# Editing a nanobody against a HicB family protein

The target is a HicB family protein from the Parcubacteria group: MMYNFATIITKEGRWYVARAVELGVVSQGRNVKDAKENLREAVELFLEDNPRWKKMAPRHVPLITTLKLQRV

The starting nanobody, numbered sequentially along its chain: QVQLVESGGGLVQPGGSLRLSCAASGFISSINVMAWFRQAPGKEREGVSWLFVRVDIPTYVDSVKDRFTISRHNANNTVYLQMNMLKPEDTAIYYCAASGKGFVTYRPSKYDYWGQGTQVTVSS

Predicted starting complex, target first:
């Protein structure tokens, strides 16, 4: 069974921080790949510790986009 | 090797405040997460708060997130836990823990280094 969680990755100095949006789970890594792999492990542990989230996990792939606004 | 030393525990009345400190020394460049766990008599050790020390991002369990603040002093590798509005159910031995992993987990077995613990007692 496959879970689909929205992931946002930001660069914080020389580090990358990844967040699983629906769960609020956070990880860090030296690059995007490492931050995502750390996030995967963190989410897997979170779901084991919080089984109620298995029923509430999104069934559909989330759409992620950005909103461009004109700078002032 | 990393050594962690806690301080700041004590006896306080309900509604009071305490500030715990955890000083880290040794090979601290290997540490990515520092955390506070606690253990009440007869209960399992449970997570309280975590800090991603490289990016200064805190995390809390729901029961403490409006009352406790985890922070770091950059110059001396010390992590603090400011505990406000303390309740009798916060009574426990508080342990500092550290991990080289790039994520937070509630599981004590995933933390490689531990302090000796400091007692916090909240009673009238």
């Amino acid at each position: 069974m496959m879970y689909n969680f929205a992931t946002i990755i930001t660069k914080e100095g020389r580090w990358y921080v990844a967040r699983a949006v629906e769960l609020g789970v956070v990880s860090q890594g030296r690059n995007v790949k490492d931050a995502k792999e750390n996030l995967r492990e963190a989410v897997e542990l979170f779901l084991e510790d919080n089984p109620r989230w298995k029923k509430m996990a999104p069934r559909h792939v989330p759409l992620i986009t950005t909103l461009k606004l004109q700078r002032v | 090797q990393v050594q962690l030393v806690e301080s700041g525990g004590g006896l306080v009345q309900p509604g009071g405040s305490l500030r715990l400190s955890c000083a880290a020394s040794g090979f601290i460049s290997s540490i990515n997460v520092m955390a506070w766990f606690r253990q009440a008599p007869g209960k399992e050790r449970e997570g309280v708060s975590w800090l991603f020390v490289r990016v200064d991002i805190p995390t809390y369990v729901d029961s403490v997130k409006d009352r406790f603040t985890i922070s770091r002093h950059n110059a001396n590798n010390t992590v603090y836990l400011q505990m406000n509005m303390l309740k009798p159910e916060d009574t426990a031995i508080y342990y500092c823990a550290a991990s080289g992993k790039g994520f937070v987990t509630y599981r004590p077995s995933k933390y490689d280094y531990w302090g000796q613990g400091t007692q916090v007692t909240v009673s009238s």

Every structure and binding effect here is computed by a prediction model, not measured.

## Phe103→Leu + Thr105→Asp + Tyr106→His

Can CDR3 do without two aromatic rings? Phe103 rests against target Ser27 and helix residues Asn38, Glu41, Ala42 and Leu45, while Thr105 and Tyr106 graze target Leu45 and Asp49, respectively. The edits are predicted to be damaging. No reliable complex emerges, perhaps because leucine covers less of the helix.

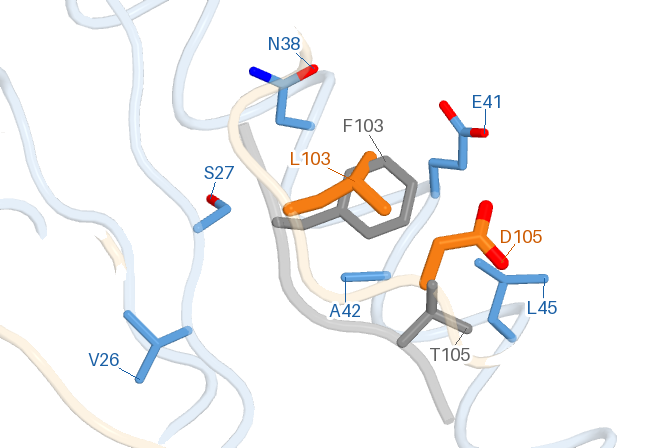
Phe103→Leu and Thr105→Asp near target Ser27, Glu41 and Leu45, with old side chains gray, new ones orange and target residues blue. Here and below, any dashes link polar atoms that lie close in one sampled model; the text counts only contacts that most of the models share.

## Arg54→Leu + Val55→Tyr + Gly102→His

What do added rings do beside the target's strands? In CDR2, Arg54 touches target Trp15 and Gln28, and Val55 touches Glu12, Trp15 and Val17; Gly102 in CDR3 hydrogen-bonds to Gln28, backbone to backbone. The calculation disfavors this design. Tyr55 and His102 add hydrogen bonds, but the binder's Leu54 and Asn32 lose target Gln28, and Tyr55 leaves Val17, possibly outweighing the gains.

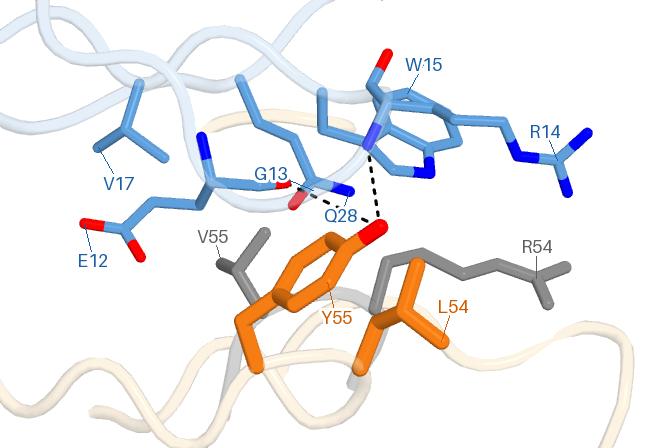
Val55→Tyr and Arg54→Leu with target Glu12, Trp15, Val17 and Gln28.

## Phe52→Val + Arg107→Lys

Will shorter side chains of similar character serve? Phe52 in CDR2 covers target Val26, Ser27 and Gln28, and Arg107 in CDR3 touches Leu45 and forms salt bridges with Glu48 and Asp49. The pair is predicted to be very damaging, leaving the placement uncertain. Valine may fall short of the strand, or lysine may span the two acids poorly.

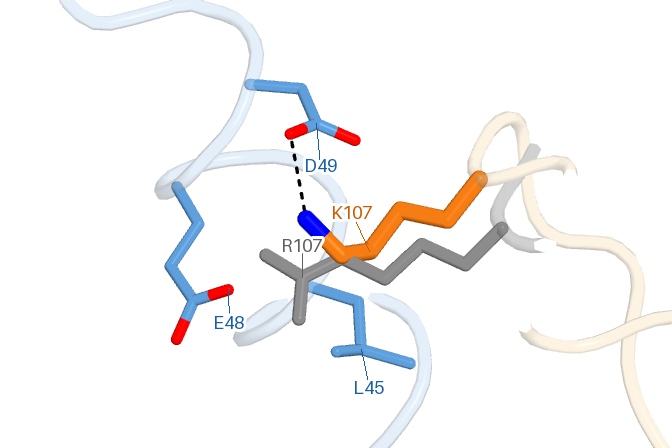
Arg107→Lys with target Leu45, Glu48 and Asp49.

## Asn32→Phe + Gly102→Asn + Phe103→Arg

Could a positive charge suit the helix? Phe103 lies beside target Glu41, while Gly102 and CDR1's Asn32 hydrogen-bond to target Gln28. The calculation strongly disfavors the combination and finds no dependable pose. Arginine may fit poorly against the nonpolar target residues Ala42 and Leu45.

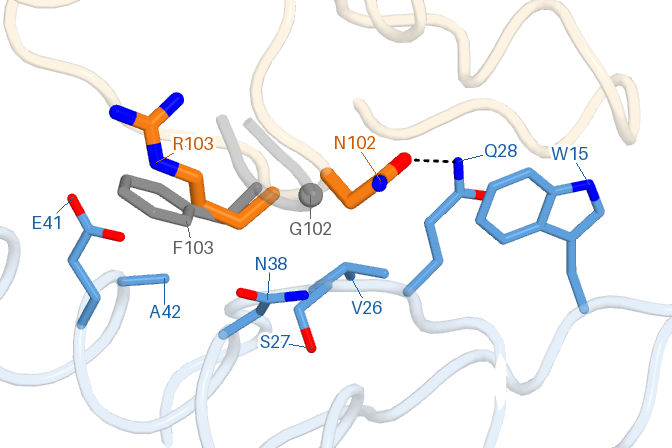
Phe103→Arg and Gly102→Asn near target Gln28, Glu41 and Ala42.

## Gly102→Asn + Phe103→Tyr

How do an added amide and hydroxyl fare? Gly102 holds target Gln28 only through its backbone, and Phe103 cannot hydrogen-bond to Glu41 with its ring. This pair is predicted to be advantageous and becomes the running best.

Asn102 keeps the backbone bond and adds another to target Gln28, while Tyr103 keeps most of its packing and bonds to Glu41. The binder's Val104 also pairs with the backbone of target Val26, though Asn32 loses its bond. Adding polar partners while retaining the ring probably helps.

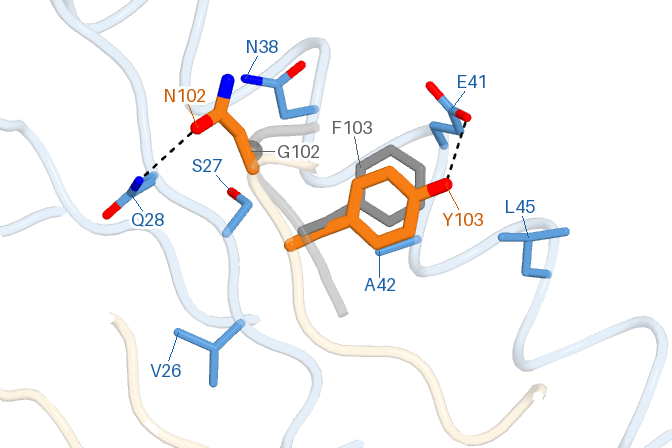
Phe103→Tyr and Gly102→Asn with target Gln28, Asn38 and Glu41.

## Arg54→Gly + Ile57→Val

Does CDR2 need this much bulk? Arg54 now leans on target Trp15, and Ile57 on Glu12 and Val17. The trimming is predicted to be tolerated, with little change, and is not carried forward. Val57 keeps both contacts while Gly54 only brushes Trp15, suggesting that the arginine contributes little here.

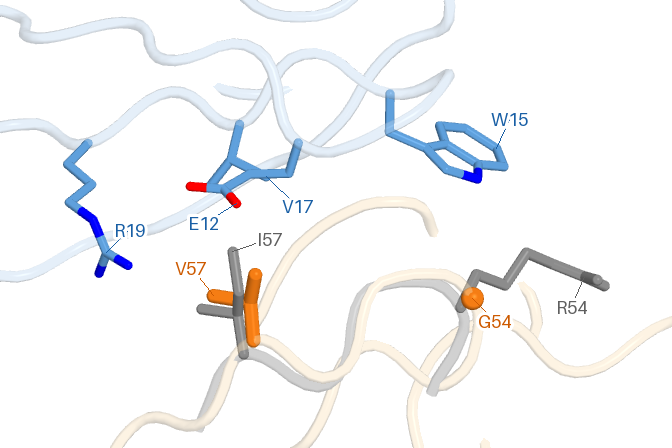
Ile57→Val and Arg54→Gly with target Glu12, Trp15 and Val17.

## Asn32→Gln + Phe52→Tyr + Tyr103→Gln

Is a more polar face welcome? Asn32 skims target Gln28, Phe52 covers the Val26 strand, and Tyr103 lies on the helix, bonded to Glu41. These edits are strongly disfavored by the calculation. No convincing complex forms; glutamine lacks the broad ring at 103, and a hydroxyl may crowd position 52.

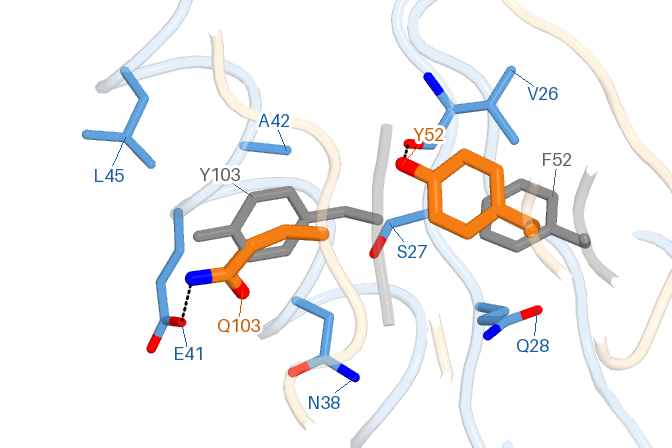
Tyr103→Gln and Phe52→Tyr near target Val26, Gln28 and Glu41.

## Asn32→Lys + Val55→Phe + Asn102→Trp

Is there room for more bulk around target Trp15 and Gln28? Val55 touches target Glu12 and Trp15, Asn102 bonds to Gln28, and Asn32 hardly reaches it. The prediction is severely damaging, with no settled pose. Two large rings may overfill this region.

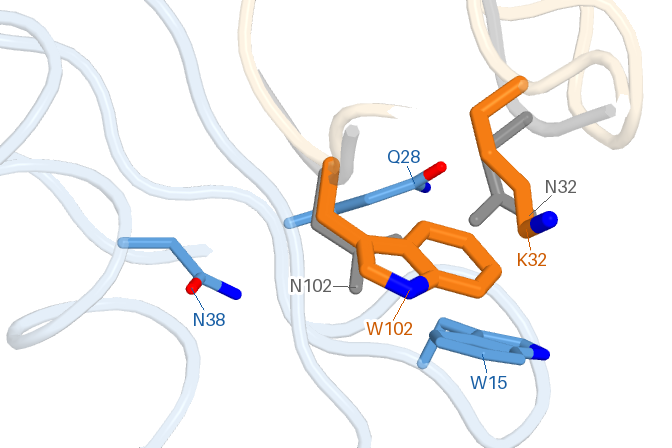
Asn102→Trp and Asn32→Lys near target Trp15, Gln28 and Asn38.

## Asn32→Ile + Tyr103→Arg + Val104→Glu

Can the middle of CDR3 carry charges? Tyr103 covers the target helix, Val104 pairs with target Val26, and Asn32 grazes Gln28. The calculation heavily disfavors the set and cannot place the binder reliably. Charges beside nonpolar target residues are likely costly to strip of water.

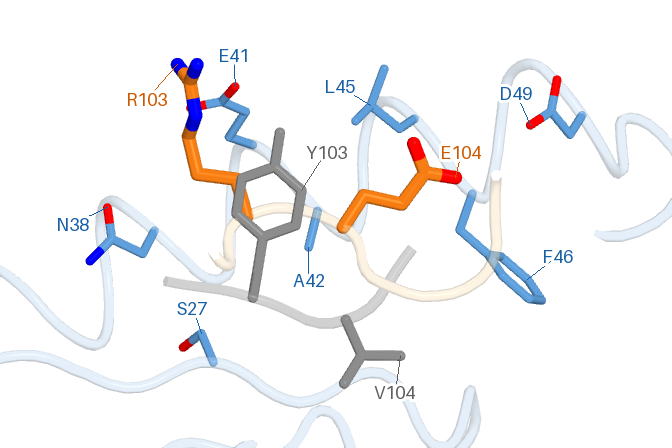
Tyr103→Arg and Val104→Glu, laid onto the earlier design's pose, near target Glu41, Leu45 and Phe46.

## Phe52→Lys + Lys110→Ile

What if a charge and a hydrophobic side chain trade places? Phe52 sits on target Val26, Ser27 and Gln28, and CDR3's Lys110 on Leu45. The exchange is predicted to be highly damaging. The binder adopts a different pose, with Lys52 bonding to target Ser27 and Gln28 and Ile110 touching Phe46. Those bonds apparently cannot replace the original fit.

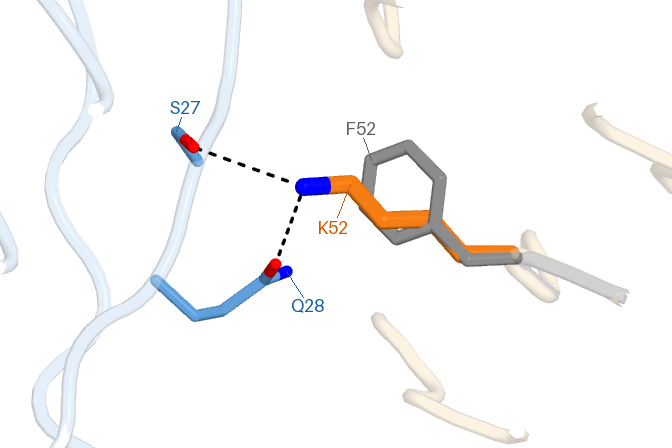
Phe52→Lys with target Ser27 and Gln28, the old binder laid onto the new pose.

## Phe52→Gln + Val55→His

Can CDR2 meet the strands with polar groups? Phe52 covers target Val26 through Gln28, and Val55 touches Glu12 and Trp15. This design is strongly disfavored by the calculation. Its placement is unresolved, plausibly because target Val26 loses a hydrophobic partner.

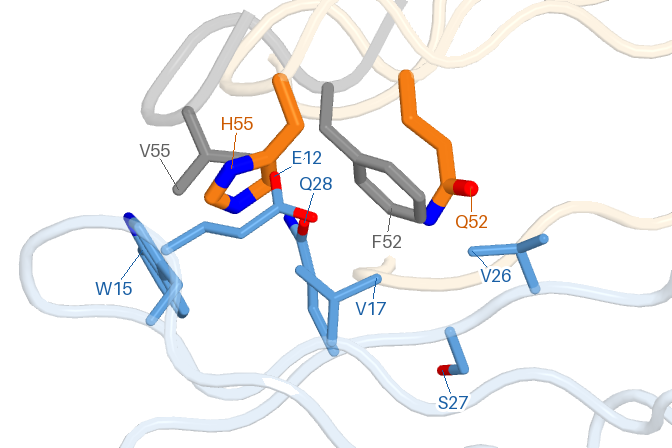
Val55→His and Phe52→Gln near target Trp15, Val26 and Gln28.

## Phe52→Leu + Val55→Thr + Gly100→Lys

What about leucine and threonine at those sites? Phe52 and Val55 again start on the target's strands, while Gly100 in CDR3 has no steady contact. The calculation favors this design, the new running best.

Leu52 keeps the same target neighbors. Thr55, shaped like valine but bearing a hydroxyl, touches target Glu12, Trp15 and Val17 and hydrogen-bonds to Gln28. The binder's Asn32 and Arg54 also gain backbone bonds with Gln28. This network is the likely benefit, since Lys100 makes no lasting contact, though no edit is isolated.

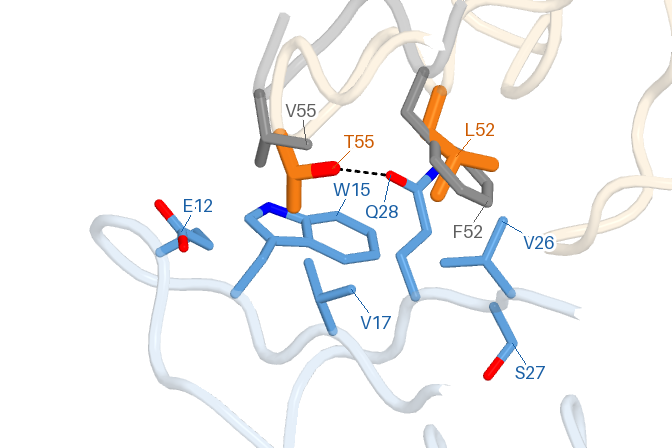
Val55→Thr and Phe52→Leu with target Trp15, Val17, Val26 and Gln28.

## Asn32→Ser + Leu52→Gln + Lys110→Arg

Does similar size suffice at 52? Leu52 lies on the target's Val26 strand, Asn32 bonds to Gln28, and Lys110 touches Leu45. The trio is predicted to be very damaging, yielding no trustworthy pose. This is another loss involving Gln52, suggesting that the position needs hydrophobic character.

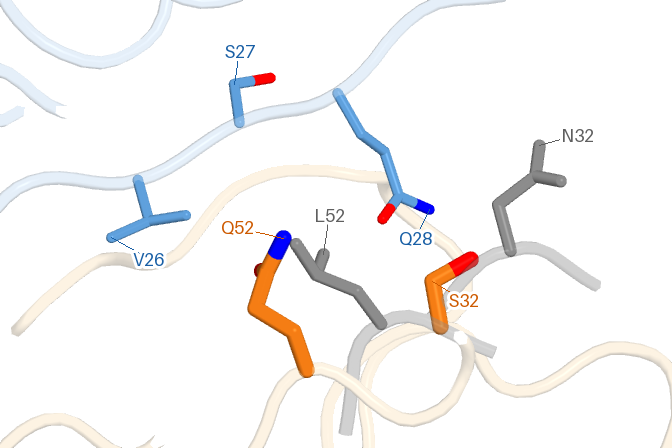
Leu52→Gln and Asn32→Ser near target Val26, Ser27 and Gln28.

## Ile57→Val + Asn102→Gly

Is the backbone enough at 102? Asn102 both packs against and bonds to target Gln28, while Ile57 touches Glu12 and Val17. The calculation disfavors the pair. Gly102 retains only the backbone bond, Val57 barely reaches the target, and the binder's Arg54 and Thr55 lose their backbone bonds with Gln28. Since Val57 was tolerated earlier, the missing asparagine is the likelier cause.

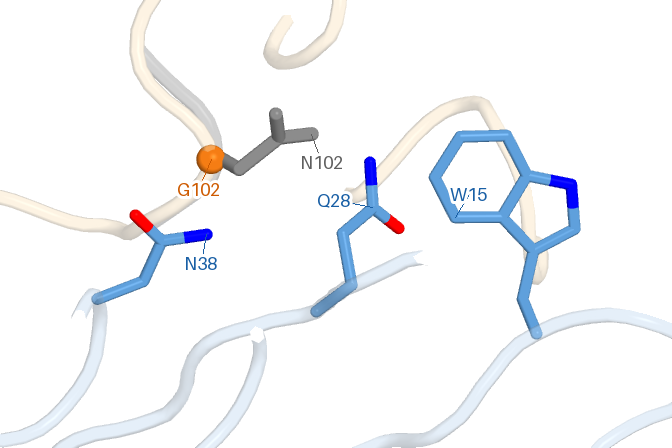
Asn102→Gly with target Trp15, Gln28 and Asn38.

## Thr55→Ser + Asn102→Leu

How specific are target Gln28's partners? Thr55 and Asn102 both hydrogen-bond to it, and Thr55 also touches target Glu12, Trp15 and Val17. Replacing them is predicted to be severely damaging. Ser55 keeps a bond but loses Trp15 and Val17, while Leu102 gains packing and keeps only the backbone bond. Threonine's methyl and asparagine's amide may both matter.

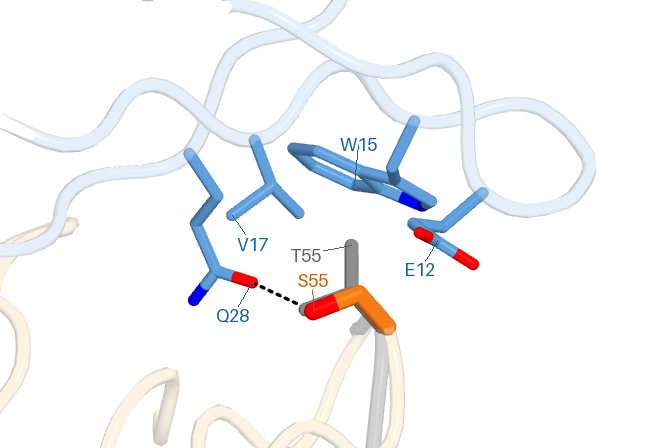
Thr55→Ser with target Glu12, Trp15, Val17 and Gln28.

## Ile57→Val + Tyr106→Ser + Pro108→Leu

Do edits at the margins matter? Ile57 touches target Glu12 and Val17, whereas Tyr106 and Pro108 in CDR3 have no steady partners. The set is predicted to be advantageous and becomes the running best. Val57 keeps only Val17, and neither Ser106 nor Leu108 engages the target consistently, so the contacts do not explain the gain.

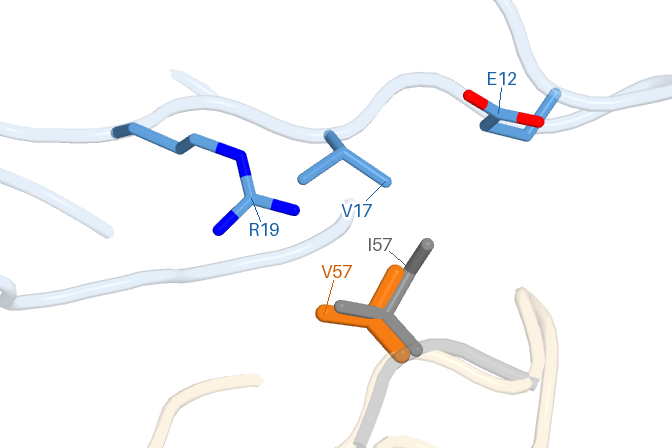
Ile57→Val with target Glu12, Val17 and Arg19.

## Leu52→His + Val53→Ser + Thr55→Lys

Could a polar CDR2 exploit target Glu12? Thr55 touches that acid and bonds to Gln28, Leu52 covers the Val26 strand, and Val53 brushes Gln28. The calculation strongly disfavors these edits, and no clear pose remains. Any charge attraction probably fails to repay the loss of compact packing.

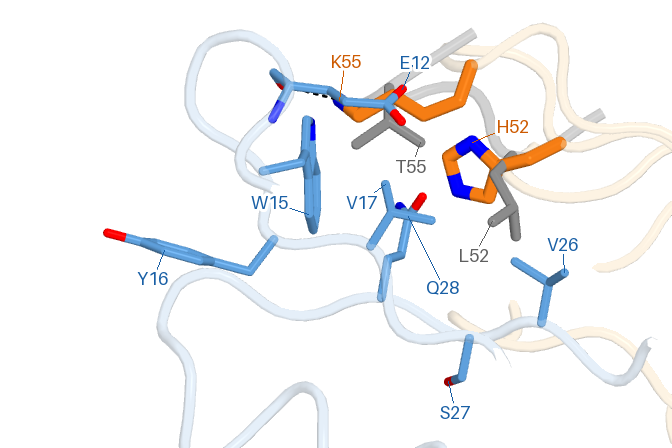
Thr55→Lys and Leu52→His near target Glu12, Val26 and Gln28.

## Asn102→Tyr + Val104→Leu + Arg107→His

Can CDR3 trade polar contacts for packing? Asn102 bonds to target Gln28, Val104 pairs with Val26, and Arg107 bridges Glu48 and Asp49. The trade is predicted to be highly damaging. Leu104 preserves its contacts and Tyr102 reaches target Trp15, but several bonds to Gln28 vanish and His107 forms no salt bridge. Those losses probably dominate.

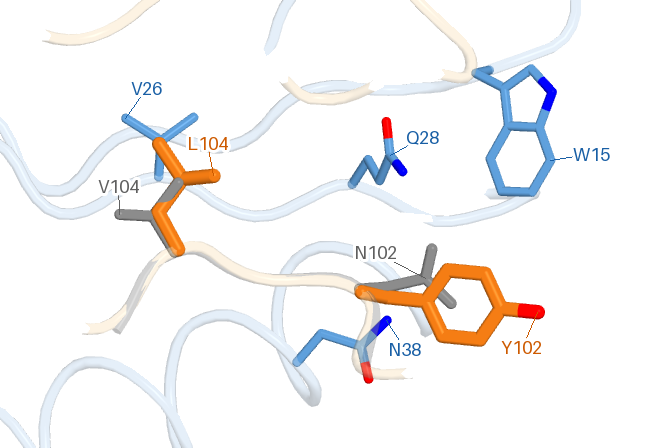
Asn102→Tyr and Val104→Leu with target Trp15, Val26 and Gln28.

## Arg54→Ser + Thr59→Ala + Tyr103→Ile

Will smaller side chains hold both strands and helix? Arg54 touches target Trp15 and Gln28, Thr59 in CDR2 touches Val26, and Tyr103 spans from Ser27 to the helix. The design is disfavored by the calculation. Ile103 loses target Ser27, Leu45 and the Glu41 hydrogen bond, while Ser54 leaves Gln28 and Ala59 leaves Val26. A new salt bridge from the binder's Lys110 to Glu41 seemingly cannot compensate.

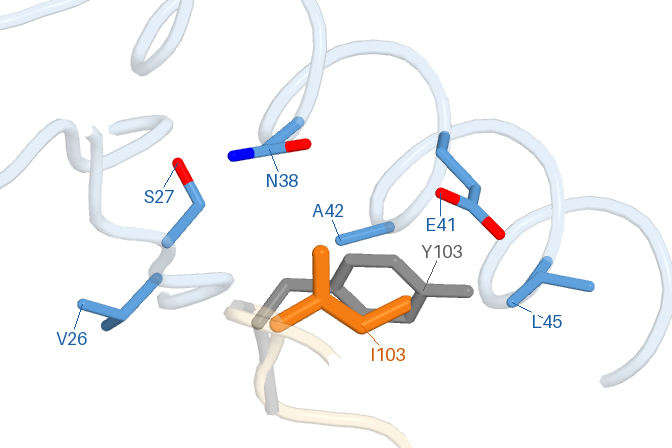
Tyr103→Ile with target Ser27, Asn38, Glu41 and Leu45.

## What the predictions favor

The best design overall carries Phe52→Leu + Val55→Thr + Ile57→Val + Gly100→Lys + Gly102→Asn + Phe103→Tyr + Tyr106→Ser + Pro108→Leu. The calculation strongly favors it over the start and models its interface confidently.

Its sequence: QVQLVESGGGLVQPGGSLRLSCAASGFISSINVMAWFRQAPGKEREGVSWLLVRTDVPTYVDSVKDRFTISRHNANNTVYLQMNMLKPEDTAIYYCAASKKNYVTSRLSKYDYWGQGTQVTVSS

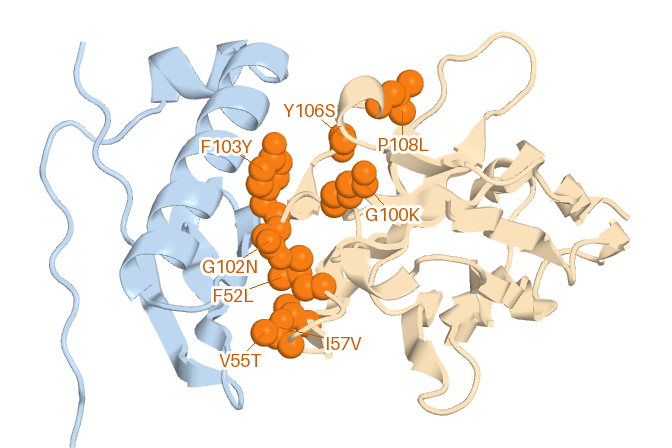
The final complex, with the target pale blue, the binder pale orange and side chains that differ from the start as orange spheres.

On the target's strands, the predictions favor compact hydrogen-bonding partners for Gln28: the binder's Thr55 and Asn102, supported by backbone bonds involving Asn32 and Arg54. Position 52 suits leucine or phenylalanine against target Val26, whose backbone pairs with the binder's Val104.

On the helical side, they favor an aromatic ring at 103, with tyrosine covering target Ala42 and Leu45 while bonding to Glu41. Positive charges complete the face, with the binder's Lys101 meeting Glu41 and Arg107 bridging Glu48 and Asp49.

Because edits came in groups, individual blame is uncertain. Still, the predictions argue against polar residues at 52, bulky ones at 55 or 102, losing the ring at 103, and replacing Arg107.